Client: The target is a bacterial AraC-type arabinose-binding/dimerisation domain-containing protein.

Target sequence: MLVELGKYKNLSEKDISEILMKEGFKRVYVWEDYPGSYYPEHSHEFYSAHIVLEGEIKIKTSEGEFVFRKGDRFDVEKGEIHSAKIGPKGCRYIVGEK

Starting antibody Fv: VH: QVQLVQSGAEVKKPGSSVKVSCKASGGSIRNYDFSWVRQAPGQGLEWMGWINAYIGHANYAQKFQGRVIITADESSNTAYMELNSLKSEDTAVYYCAKRGIAEYTEDGEILFNALDIWGQGTMVTVSS VL: DIVLTQTPLSLPVSLGDQASISCRSSQSLDDEDASSRFHWYLQKPGQSPKLLIYKVSNRASGVPDRFSGSGSGTDFTLKISRVEAEDLGVYFCSQRGSDFVITFGAGTKLELK

Consultant: All structures and binding effects here are predicted by computation rather than measured.

Client: Numbering each chain sequentially, what do heavy R99S and A102P do?

Consultant: They are predicted to diminish binding sharply. Heavy R99 hydrogen-bonds to the backbone of target E32, and heavy A102 pairs backbones with target V30. The mutant cannot be placed reliably, but serine's short reach and proline's missing amide hydrogen could disrupt these bonds.

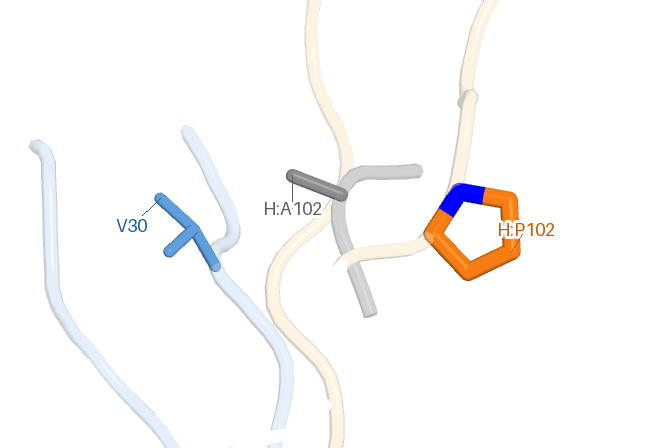
Heavy A102P is overlaid on the reference pose near target V30, with the old side chain gray, the new orange and the target blue. In every panel, a dashed line is a polar contact in that particular model; only those that persist from model to model count as bonds in the text.

Client: What about heavy Y104T with light F100W?

Consultant: Predicted binding diminishes greatly. Heavy Y104 hydrogen-bonds to target E13 and lies against S17, M21 and V28, while light F100 covers target D33, Y34 and P35. The new contacts are uncertain, though threonine probably cannot span tyrosine's patch.

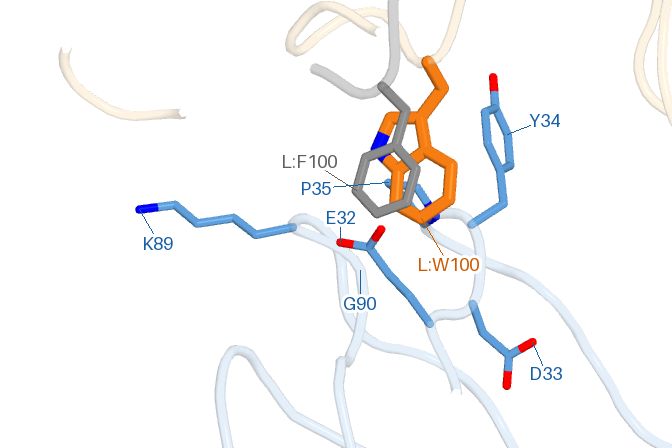
Light F100W is shown near target D33, Y34 and P35.

Client: And heavy D33T, I55N and A102Y?

Consultant: These are also expected to diminish binding severely. In the reference, heavy D33 touches target W31, heavy I55 lies along target S37 to Y39, and heavy A102 meets target V30. No dependable arrangement emerges to explain the loss.

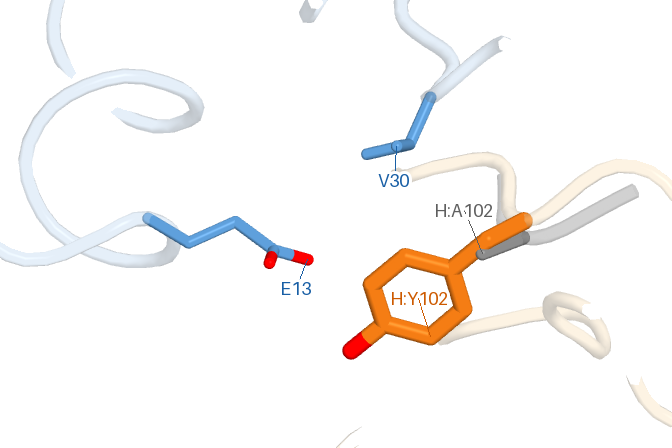
Heavy A102Y appears beside target E13 and V30.

Client: How does heavy I55N fare with heavy E103W?

Consultant: This pair is predicted to boost binding and becomes the reference. Where isoleucine only packed, heavy N55 hydrogen-bonds to target S37 and the Y38 backbone, still touching Y39. Heavy W103 trades a salt bridge with target R27 for packing against it, and keeps contact with Y29. An amide plausibly suits the exposed polar groups, and an indole the flat side chains, but neither substitution is isolated.

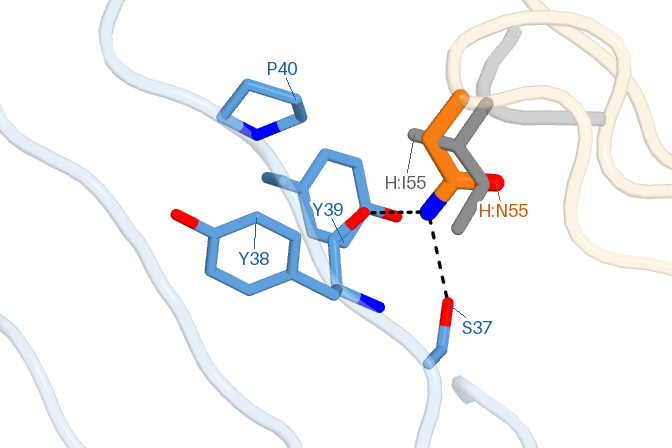
Heavy I55N is shown along target S37 to P40.

Client: What happens with heavy Y54H, heavy Y104L and light F100W?

Consultant: Modelled binding diminishes steeply. Heavy H54 still meets target Y39, and light W100 stays on target Y34 and P35. Heavy L104 keeps the backbone bond to target V28 but loses the E13 hydrogen bond and M21 contact. Light R37 also loses its salt bridge to target E54. The missing tyrosine hydroxyl may matter, although light F100W again shares suspicion.

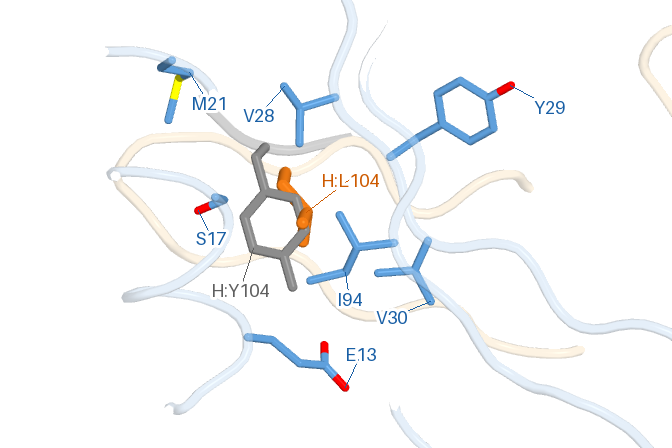
Heavy Y104L appears among target E13, S17, M21 and V28.

Client: And heavy Y32D with light R96L?

Consultant: The prediction is for greatly diminished binding. Heavy Y32 only grazes target W31, whereas light R96 forms a salt bridge with target E32. The mutant's placement is unresolved, but removing that positive partner may be costly.

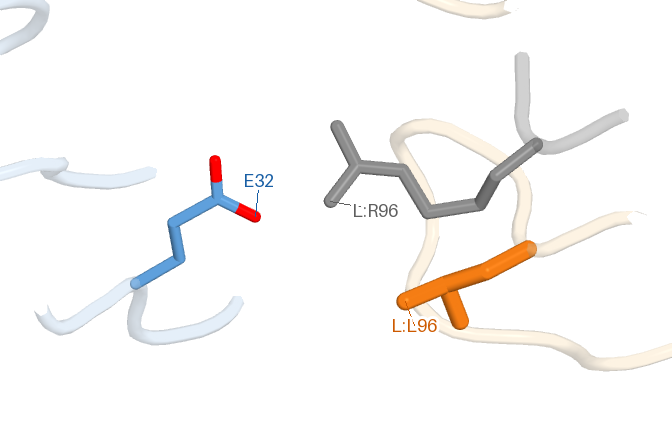
Light R96L is shown beside target E32.

Client: What do heavy R99L and I101M do?

Consultant: They are predicted to diminish binding drastically. Leucine's side chain cannot replace heavy R99's hydrogen bond to the target E32 backbone, and flexible methionine may fit target Y29 and W31 less neatly than heavy I101. This is inference, since the mutant lacks a trustworthy structure.

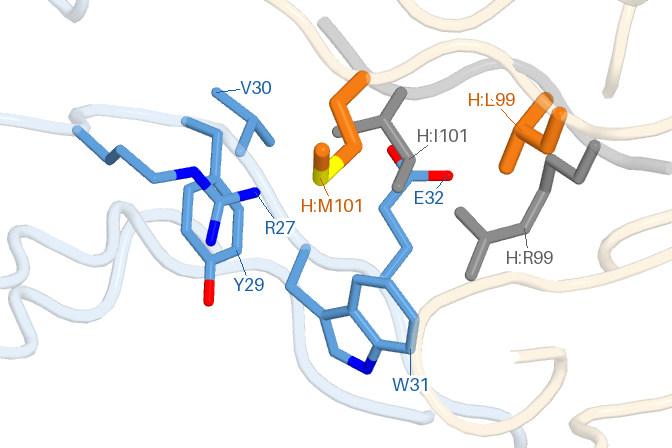
Heavy R99L and I101M appear along target Y29 to E32.

Client: How about heavy Y54N with light F100L?

Consultant: Computed binding diminishes sharply. Aromatic rings disappear from heavy 54, against target Y39, and light 100, against target E32, Y34, P35 and G90. Smaller replacements may cover these surfaces poorly, though where they settle is unclear.

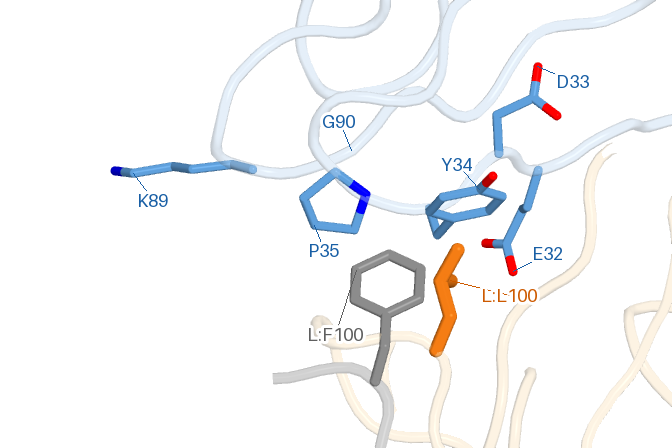
Light F100L is shown near target E32, Y34, P35 and G90.

Client: And heavy A102L, heavy Y104N and light R37S?

Consultant: Together they are expected to diminish binding greatly. The reference uses heavy A102 and Y104 to grip target V30, V28 and E13, and light R37 for salt bridges to target E32 and E54. Without a credible mutant complex, I cannot say which contacts survive.

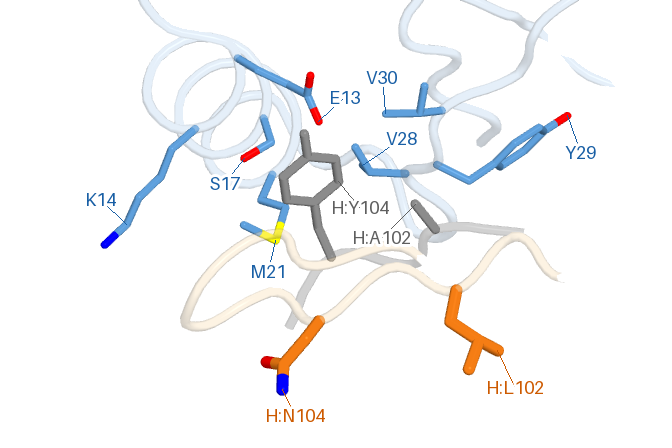
Heavy A102L and Y104N are overlaid on the reference pose near target E13, V28 and V30.

Client: What about heavy R99K with light F100I?

Consultant: Binding is predicted to diminish severely. Lysine keeps the charge but may not reproduce arginine's bond to the target E32 backbone, and isoleucine offers no flat ring to target Y34 and P35. The new geometry remains uncertain.

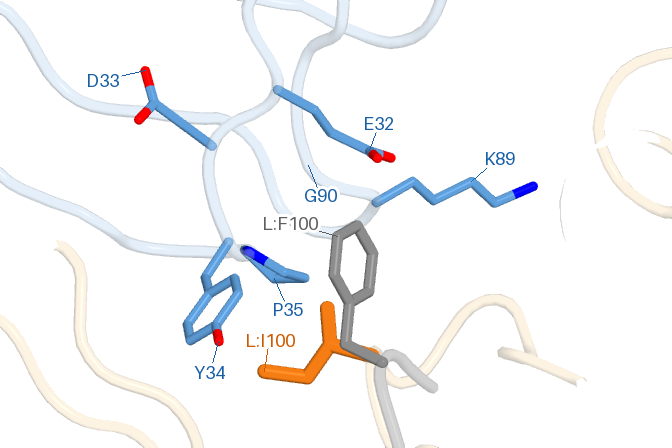
Light F100I appears beside target E32, Y34 and P35.

Client: And heavy N55H, heavy I101M and light D33Q?

Consultant: These strongly diminish modelled binding. At stake are heavy N55's bonds to target S37 and Y38, heavy I101's packing against target Y29 and W31, and light D33's salt bridge with target R92. The mutant is too poorly placed to reveal the cause.

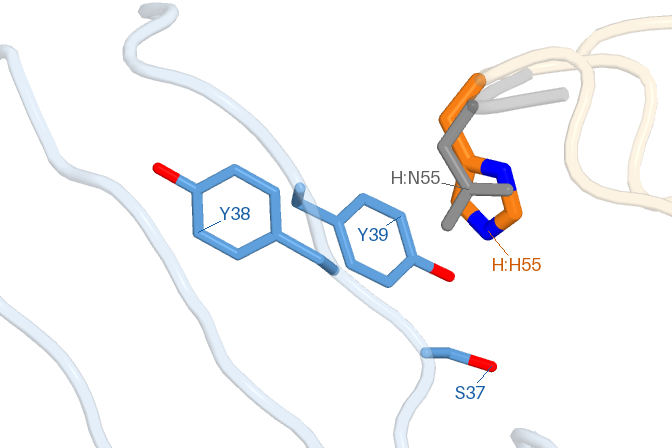
Heavy N55H is shown with target S37, Y38 and Y39.

Client: What comes of heavy A53G and H57F?

Consultant: They bring a predicted boost in binding, and this mutant becomes the reference. Heavy H57 rested against target S37, while phenylalanine also reaches Y34 and G36. Broader packing by the larger, nonpolar ring is a plausible reason. Heavy 53 has no lasting target contact before or after, though glycine could help the loop adjust.

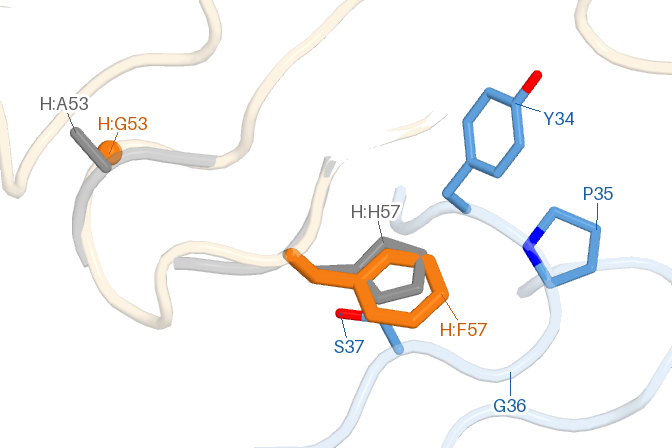
Heavy H57F and A53G appear with target Y34 to S37.

Client: How about heavy F57W with light D33K and F100M?

Consultant: Expected binding diminishes steeply. Lysine puts a positive charge where light D33 paired with target R92, possibly causing repulsion. Heavy F57 and light F100, both against target Y34, are replaced too. No reliable structure separates these effects.

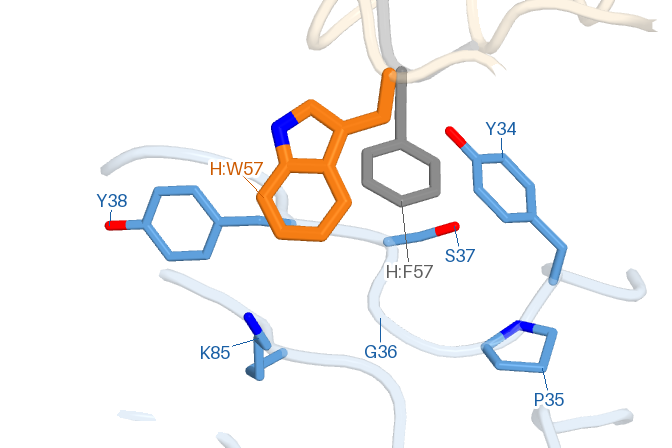
Heavy F57W is shown near target Y34, G36 and S37.

Client: And heavy D33M with heavy N113Y?

Consultant: The pair is predicted to diminish binding. Heavy M33 keeps contact with target W31 and adds Y34, while heavy Y113 leans on target E32, which asparagine only brushed. These added contacts do not explain the decline.

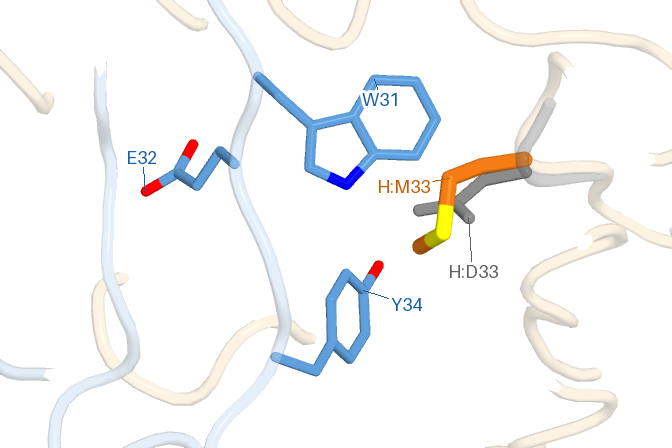
Heavy D33M appears beside target W31, E32 and Y34.

Client: What do heavy N52S and I101M do?

Consultant: They greatly diminish computed binding, leaving the mutant's position in doubt. Serine may be too short for heavy N52's hydrogen bond to target Y39. Heavy I101M, beside target Y29 and W31, again accompanies a large loss, but never appears alone.

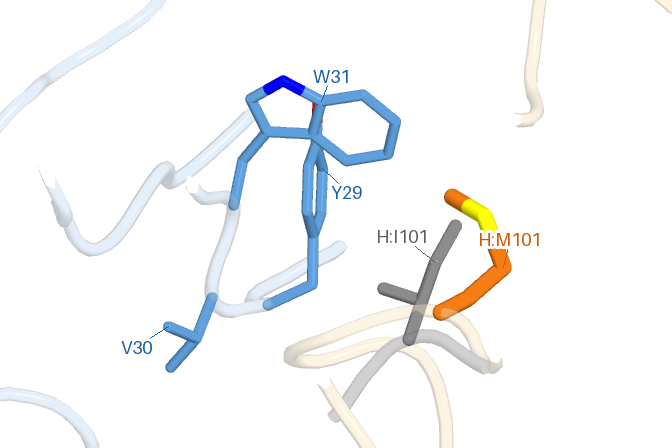
Heavy I101M is overlaid on the reference pose near target Y29, V30 and W31.

Client: And heavy Y54F with light D30V and R37Y?

Consultant: This mutant is predicted to boost binding and takes over as the reference. Heavy F54 retains target Y39 and adds H42. Light Y37 gives up salt bridges to target E32 and E54, instead hydrogen-bonding to E32 and resting against it. It also removes a positive charge near target R92, perhaps easing repulsion. Light 30 makes no persistent contact either way, and the credit cannot be divided.

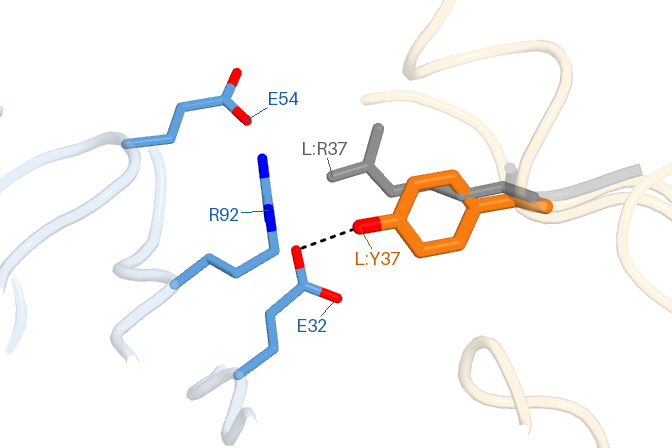
Light R37Y is shown with target E32, E54 and R92.

Client: What about heavy F57L and A102K?

Consultant: Predicted binding diminishes. Heavy K102 keeps the backbone bond to target V30 and gains a salt bridge with E13, but heavy L57 touches target Y38 instead of Y34, G36 and S37. Heavy N59 loses its hydrogen bond to target Y34, and heavy N55 its packing against target Y38, while light F100 picks up target D33. The losses around heavy 57 may outweigh the gains.

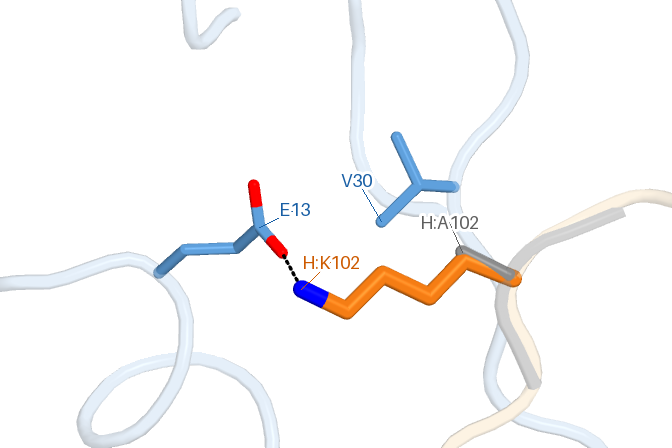
Heavy A102K appears beside target E13 and V30.

Client: Which design is best overall?

Consultant: The one carrying heavy A53G, Y54F, I55N, H57F and E103W with light D30V and R37Y, which together are predicted to boost binding greatly over the start.

Its sequence is: VH: QVQLVQSGAEVKKPGSSVKVSCKASGGSIRNYDFSWVRQAPGQGLEWMGWINGFNGFANYAQKFQGRVIITADESSNTAYMELNSLKSEDTAVYYCAKRGIAWYTEDGEILFNALDIWGQGTMVTVSS VL: DIVLTQTPLSLPVSLGDQASISCRSSQSLVDEDASSYFHWYLQKPGQSPKLLIYKVSNRASGVPDRFSGSGSGTDFTLKISRVEAEDLGVYFCSQRGSDFVITFGAGTKLELK

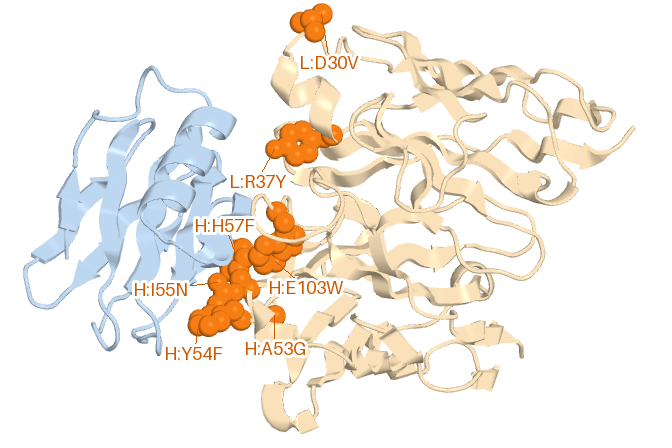
The final complex shows the target pale blue, the binder pale orange and the substituted side chains as orange spheres.

Client: What does this target want from a binder?

Consultant: The predictions favor backbone pairing with target V28 and V30 through heavy Y104 and A102, with the tyrosine also reaching target E13. Alongside, they favor branched heavy I101 and aromatic heavy W103 over target R27, Y29 and W31. Target Y34 and Y39 suit rings at heavy 50, 54 and 57 and light 100, supported by hydrogen-bonding asparagines at heavy 52, 55 and 59. Target E32 takes polar partners in heavy R99, light R96 and light Y37, while target R92 pairs with acidic light D33.

The predictions disfavor mutants that replace heavy R99, I101, A102 or Y104, or light D33, R96 or F100, or that put leucine or tryptophan at heavy 57. Those substitutions always come with others, so individual blame is tentative. Overall, they favor well-fitted rings beside preserved hydrogen bonds over simply adding bulk or salt bridges.